Q: The target is the Os07g0647600 protein from Oryza sativa subsp. japonica: MSQTQCSKVVRGRGRNKRKWTADEDEELVKALCEVSLDPRFKVEGGGFKNCYSQGIENILAQRLPGRGIRSSPHVDSRLKVLKRKYYAIKDMLALPRFSWDGMRKMIQCEKELYDAHCKDHPRAKSLYGIPFPYFDTFDVIYGKDRTGREEEELSAPW

The starting nanobody, numbered sequentially along its chain, is: QVQLQESGGGLVQAGGSLRLSCAASGSISGLNSMGWYRQAPGKEREFVATIVIAILEKYADSVKGRFTISRDNAKNTVYLQMNSLKPEDTAVYYCAVGPGPDGDRLSKVDYWGQGTQVTVSS

Predicted complex (target, then binder):
């Protein structure tokens, strides 16, 4: 009976569901910005080297010592969550009657319109009336990756 | 061509607050750093604060804890909230815009505002 591998994987999953505080999220996004501007993490033809989350881990170890934040799974998982929120907001802002409130850092729309959108787009749930303070930052870093070819030709303020 | 519109300067008592604004217009694509320098009479222009990619804030040591920089990307506007002002903060404050990440280096500023006077009386 071999059960030891399953038990250790379950314990690993517990660590993968680390809770991030607001100060940890802020430092994570700052580290992402620093790495995104650092040529050591760029590949030929654009994009980032696979090791860029190690660079983020190293920055977080200096700025948030003792938190135990690792590139895998912690940094990778949290960036995926934040990036998903960014894209959900970006997609809504491409639709009529959705706009961005730059003061409150949240989408602006009629509640009924938001609810209807969420029925077909579950990743947009839990964003109504909830600030996402990193939207502008993610838009600078990732704004062309999902809609880049067409948005590069458009200069529309939001 | 980039145009910078500064506002918010003035006369204030020591311990008071002012908020500077700088709105950028024109060909601003790729300008990741917006910030402020200042120049007192008889002194060299010196770095005050910059914000890179809307979140990376850098401050001169002399203003840390008293000044806060922020940026509204939708309006392409940078703000400098100046609290606990001292007479030594008296200077002309210049909006400074460049490609980043070196917004805290004078030689890396591409565009300057016309400047706004800040005077702190004792």
């Amino acid at each position: 009976m071999s059960q030891t591998q399953c038990s250790k994987v379950v314990r690993g999953r517990g660590r993968n569901k680390r809770k991030w505080t607001a100060d940890e999220d802020e430092e994570l996004v700052k580290a992402l910005c620093e790495v995104s501007l650092d040529p050591r993490f760029k590949v030929e033809g654009g994009g980032f080297k696979n090791c860029y989350s190690q660079g983020i881990e190293n920055i977080l170890a200096q700025r948030l010592p003792g938190r135990g934040i690792r590139s895998s799974p912690h940094v990778d998982s949290r960036l995926k969550v934040l990036k998903r929120k960014y894209y959900a907001i970006k997609d809504m802002l491409a639709l009529p009657r959705f706009s961005w409130d730059g003061m409150r850092k949240m989408i602006q729309c009629e509640k009924e319109l938001y609810d209807a959108h969420c029925k077909d787009h579950p990743r947009a749930k839990s964003l109504y009336g909830i600030p996402f303070p990193y939207f502008d930052t993610f838009d600078v870093i990732y704004g062309k990756d999902r809609t880049g070819r067409e948005e590069e030709e458009l200069s529309a303020p939001w | 061509q980039v145009q910078l519109q500064e506002s918010g300067g003035g006369l204030v008592q020591a311990g008071g607050s002012l908020r500077l604004s700088c709105a950028a217009s024109g060909s601003i694509s790729g300008l990741n750093s917006m910030g402020w320098y200042r120049q007192a009479p008889g002194k060299e222009r010196e770095f005050v604060a910059t914000i890179v990619i809307a979140i990376l804030e850098k401050y001169a040591d002399s203003v840390k804890g008293r000044f806060t920089i922020s940026r509204d990307n939708a309006k392409n506007t940078v703000y400098l909230q100046m609290n606990s002002l001292k007479p030594e903060d008296t200077a002309v404050y210049y909006c400074a815009v460049g490609p980043g990440p070196d917004g805290d280096r004078l030689s890396k500023v591409d565009y300057w505002g016309q400047g706004t006077q800040v005077t702190v009386s004792s």

A: All structures and binding outcomes here are computed predictions, with no experiment behind them.

Q: What does L31R+D110L, in the binder's CDR1 and CDR3, do?

A: The modelled interface improves greatly. Neither old residue holds a steady contact. Arg31 now lies against target Leu37, though near the like charge of Lys42, while Leu110 stays unengaged. The pose shifts so that target Asp136 meets binder Ala54, forms a backbone hydrogen bond with Asn73 and nears the similarly charged Asp72. This design cannot separate the edits, and both carry forward in the parent, the best design so far.

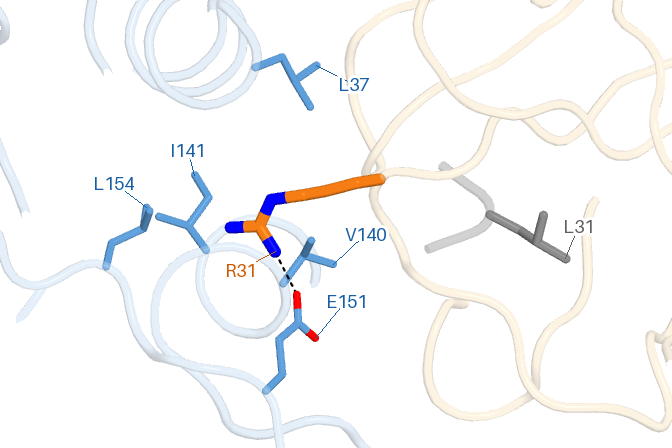
L31R near target Leu37, Val140 and Glu151, with the old binder laid onto the new pose, the old side chain gray, the new one orange and target residues blue. In every panel, a dashed line is a polar contact in that particular model; only those that persist from model to model count as bonds in the text.

Q: How does I55D in CDR2 fare?

A: It is expected to reduce affinity sharply, so the parent stays. Binder Ile55 rests against target Val29, Lys30, Cys33 and Tyr134, whereas with aspartate the binder has no reliable placement. A charge is probably costly to bury on this largely nonpolar patch.

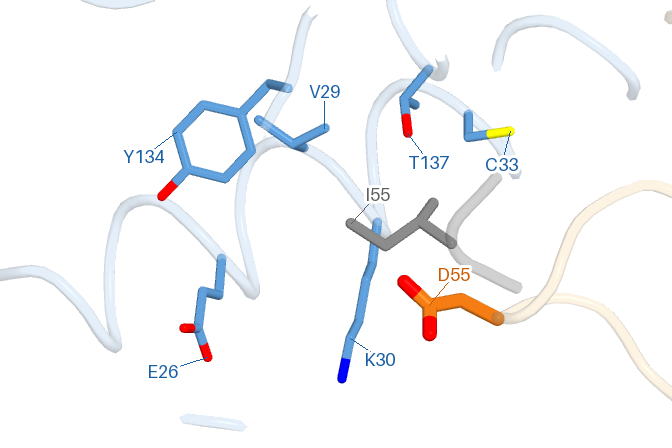
I55D beside target Val29, Lys30, Cys33 and Tyr134.

Q: And I53Y, in the same loop?

A: The predicted effect is positive, and this becomes the parent. Tyr53 keeps isoleucine's contacts with target Cys33, Leu37, Thr137 and Val140, reaches Ile141 and hydrogen bonds to Ser36. Binder Ile55 loses touch with target Cys33, but the larger ring seems to compensate by covering more of this helical surface.

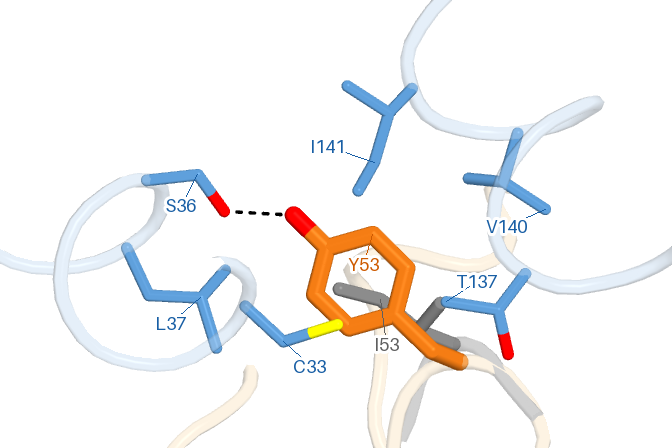
I53Y among target Cys33, Ser36, Leu37, Thr137, Val140 and Ile141.

Q: What about a different ring there, Y53H?

A: The modelled interface deteriorates badly, and tyrosine stays. His53 still touches target Cys33, Leu37, Val140 and Ile141, but loses the Ser36 bond and trades packing on Thr137 for a backbone hydrogen bond. Binder Arg31 also loses a bond to the backbone of target Ser36, and the Ala54 packing and Asn73 bond at target Asp136 disappear. A smaller, more polar ring may seat the binder less well.

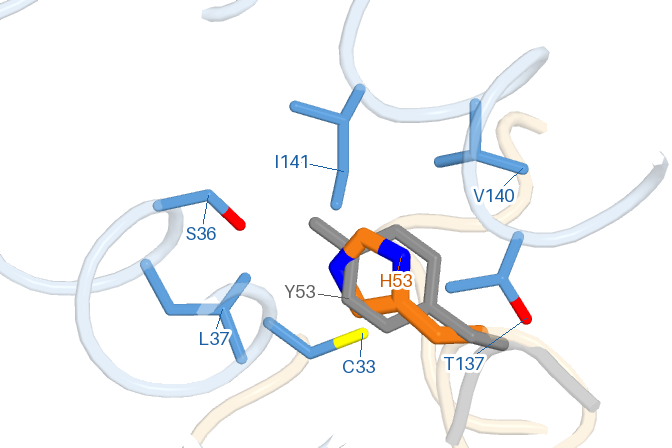
Y53H with target Cys33, Ser36, Leu37 and Thr137.

Q: What happens with Y53K+I55V?

A: This design is predicted to bind far more weakly and is dropped. No dependable pose emerges to replace the contacts of binder Tyr53 and Ile55. Lysine brings charge to a mostly nonpolar site, and valine shortens the side chain facing target Val29, Lys30 and Tyr134. Either or both could be responsible.

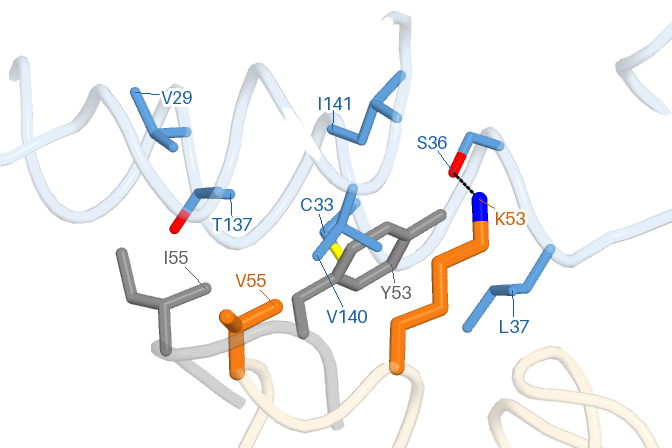
Y53K+I55V near target Val29, Cys33, Leu37 and Val140.

Q: What does A54F do, between those positions?

A: It is expected to enhance affinity and joins the parent. Alanine touches only target Asp136, while phenylalanine also reaches Val140, plausibly burying more nonpolar surface. As the pose shifts, binder Arg31 leaves target Ser36 and Leu37 to lie against Val140 and bond to its backbone. Binder Tyr53 swaps its hydrogen bond to target Ser36 for a backbone one with Thr137.

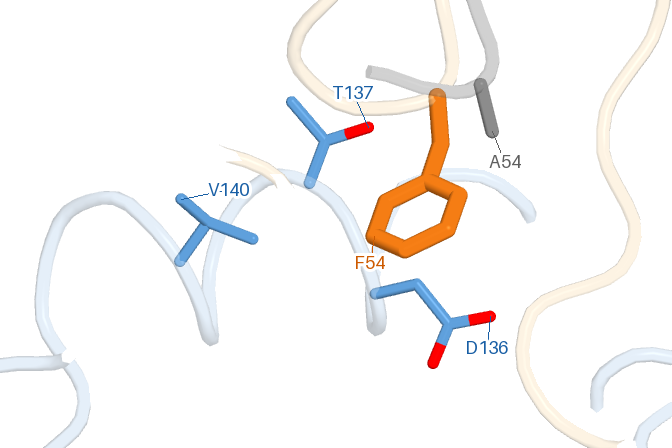
A54F beside target Asp136, Thr137 and Val140.

Q: How about V52G, also in CDR2?

A: The predicted effect is strongly negative, so valine remains. Binder Val52 leans on target Leu37; glycine makes no lasting contact, and the binder adopts a different pose. Removing the side chain may both cost packing and loosen the loop.

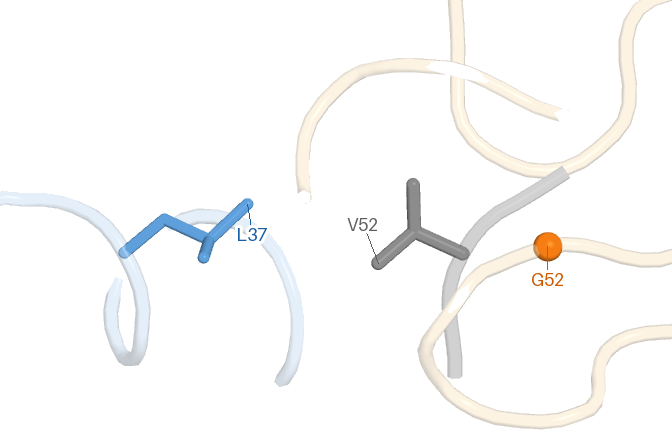
V52G next to target Leu37.

Q: What if R31L restores the original CDR1 residue?

A: Predicted binding is much weaker, and the parent keeps arginine. Although near target Lys42, Arg31 forms a salt bridge with Glu150, touches Val140 and Glu153, and bonds to the Val140 backbone. Leucine holds none of these, and the pose shifts, bringing binder Asn32 against target Val140. This isolates the value of arginine, whose reach and charge likely suit the target's acidic loop.

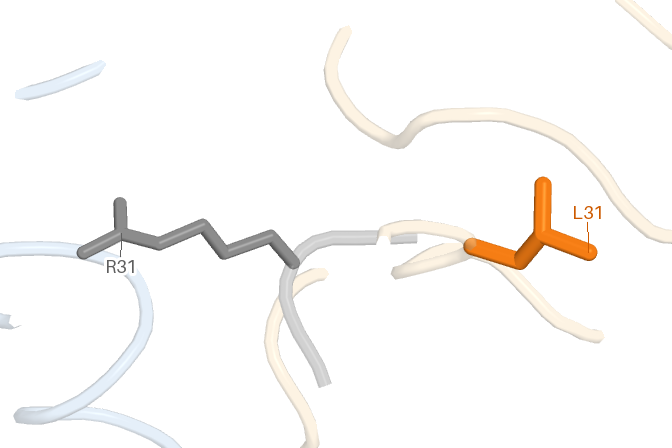
R31L with the old binder laid onto the new pose and no target residue close enough to draw.

Q: And P101L in CDR3?

A: The modelled interface deteriorates, so proline stays. Binder Pro101 sits against target Leu37, but leucine finds no stable partner and the pose moves. Proline's rigid ring may shape the loop for this contact in a way that hydrophobicity alone cannot.

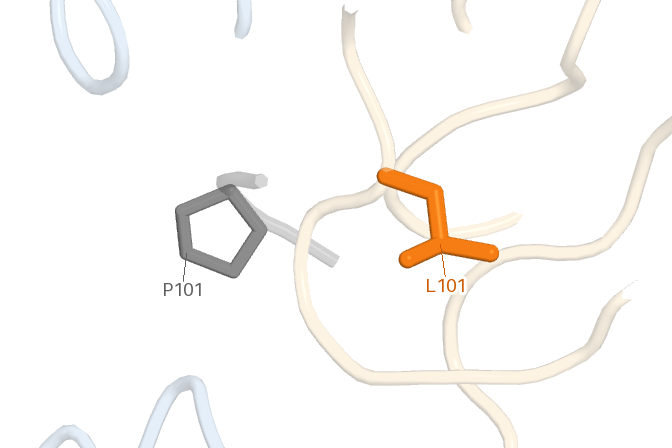
P101L with the old binder overlaid on the new pose and no target residue within drawing range.

Q: What comes of Y111N, further along CDR3?

A: Predicted binding is essentially unchanged, and the parent is retained. Binder Tyr111 only grazes target Leu154, and asparagine has no persistent contact, so there appears to be little to lose.

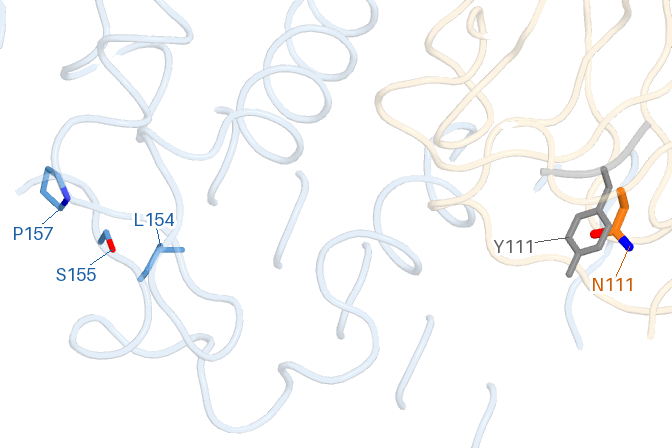
Y111N near target Leu154, Ser155 and Pro157.

Q: How does a positive charge in CDR2, I55K, compare?

A: It is expected to reduce affinity greatly and is not kept. Isoleucine's packing against target Val29, Lys30 and Tyr134 gives way to an uncertain pose. Since aspartate does likewise, the patch seems to want a nonpolar side chain over a charge of either sign.

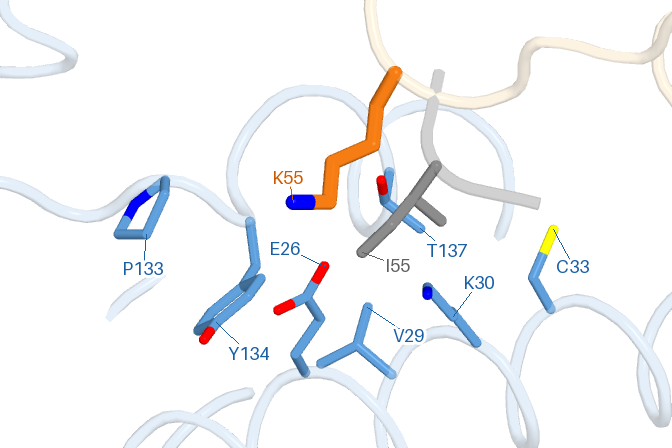
I55K among target Glu26, Val29, Lys30 and Tyr134.

Q: What about G30S+L110T, in CDR1 and CDR3?

A: The predicted effect is negative, and neither edit carries forward. Binder Gly30 brushes target Val140 and Glu151, while serine brushes only Val140. Binder Leu110, initially unengaged, lies along target Leu154, Ser155 and Ala156 in this parent, and threonine loses those contacts. That loss is a plausible cause, but the serine may contribute.

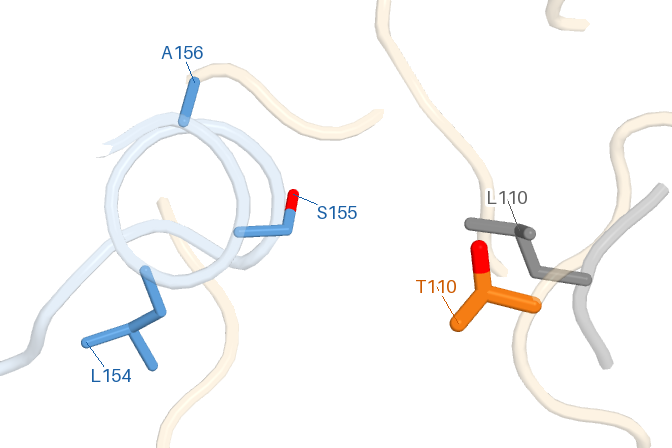
L110T beside target Leu154, Ser155 and Ala156.

Q: And the CDR3 pair P101L+L110D?

A: This design is predicted to bind more weakly, leaving the parent in place. The edited positions let go of target Leu37 and of Leu154 through Ala156. In the shifted pose, binder Arg31 releases target Val140, and binder Asn73 loses its bond to target Asp136. Binder Asn32 gains target Val140, and binder Lys58 forms a salt bridge with target Glu34, apparently without making up the difference. P101L is unfavorable alone, so aspartate's share is unclear.

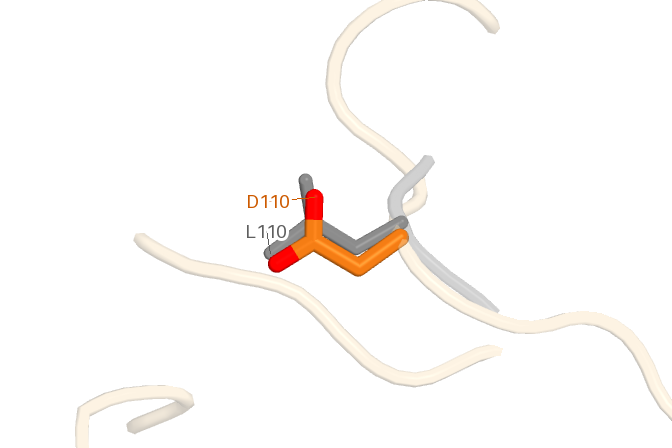
L110D with the old binder laid onto the new pose and no target residue near enough to show.

Q: What does R31T+L110I do?

A: The modelled interface deteriorates severely, and the design is set aside. Thr31 loses arginine's salt bridge and other contacts, while Ile110, though nonpolar, does not keep leucine's hold on the target loop. The pose shifts, again placing binder Asn32 on target Val140. Given R31L, losing arginine could suffice, so isoleucine cannot be judged separately.

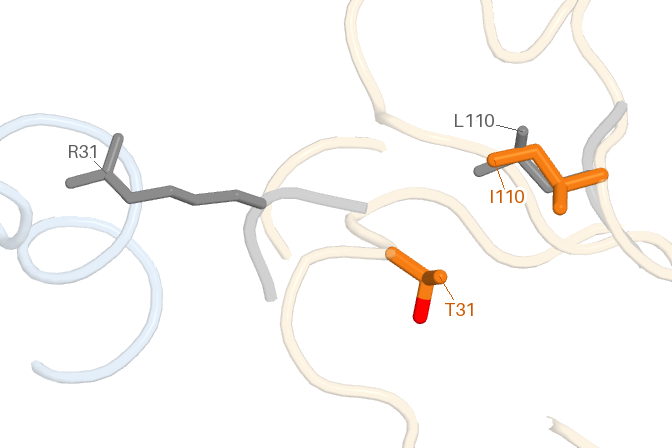
R31T+L110I with the old binder overlaid on the new pose and no target residue close enough to appear.

Q: How does L56Q in CDR2 turn out?

A: A large drop in affinity is expected, so leucine stays. Binder Leu56 contacts target Lys30, Cys33 and Glu34, and glutamine retains all but Glu34. That small change hardly explains so large an effect, though partly burying a polar amide may add a cost.

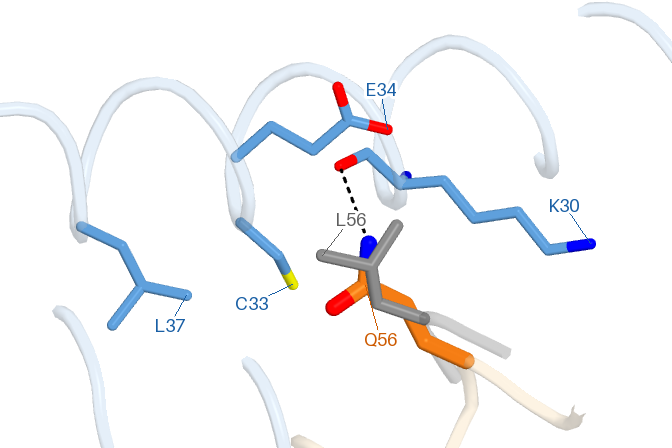
L56Q with target Lys30, Cys33, Glu34 and Leu37.

Q: What about Y53S?

A: The predicted effect is negative, and tyrosine is kept. Ser53 preserves the backbone hydrogen bond with target Thr137 but gives up the ring's packing against Cys33, Ser36, Leu37, Val140 and Ile141. Serine is probably too small to cover this surface. Size cannot be everything, since histidine suffers more, albeit in a different parent.

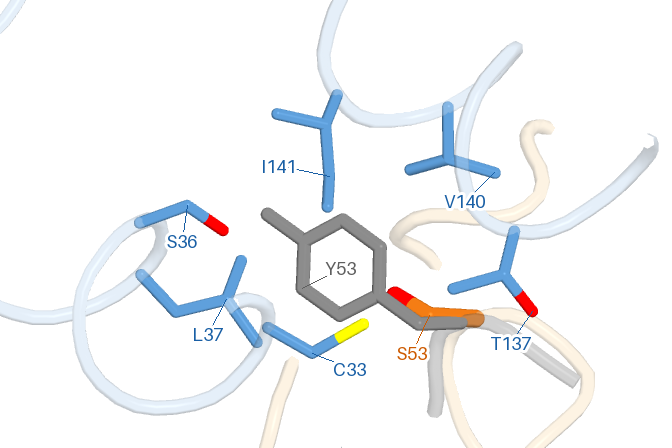
Y53S among target Cys33, Ser36, Leu37, Thr137, Val140 and Ile141.

Q: Which design is best overall?

A: It is L31R+I53Y+A54F+D110L, which has a confidently modelled interface and is predicted to bind far more tightly than the start: QVQLQESGGGLVQAGGSLRLSCAASGSISGRNSMGWYRQAPGKEREFVATIVYFILEKYADSVKGRFTISRDNAKNTVYLQMNSLKPEDTAVYYCAVGPGPDGDRLSKVLYWGQGTQVTVSS

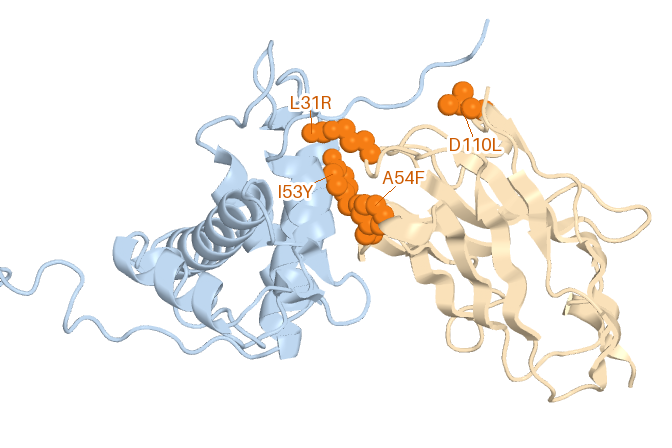
The whole final complex, with the target pale blue, the binder pale orange and side chains that differ from the start as orange spheres.

Q: What does this target want from a binder?

A: The predictions favor a nonpolar and aromatic CDR2 against the target's helices. That means binder Val52 on target Leu37, Tyr53 spanning the surface between Cys33 and Ile141, Phe54 on Asp136 and Val140, and the aliphatic Ile55 and Leu56 around Lys30.

In CDR1 they favor arginine at position 31, reaching target Glu150 and the Val140 backbone. In CDR3 they favor Pro101 against target Leu37 and perhaps Leu110 along Leu154 through Ala156, although position 110 is never edited alone. Binder Tyr111 appears to matter little.

They weigh against either charge at binder position 55, glutamine at 56, glycine at 52, histidine or serine at 53, leucine at 101, and giving up the arginine at 31.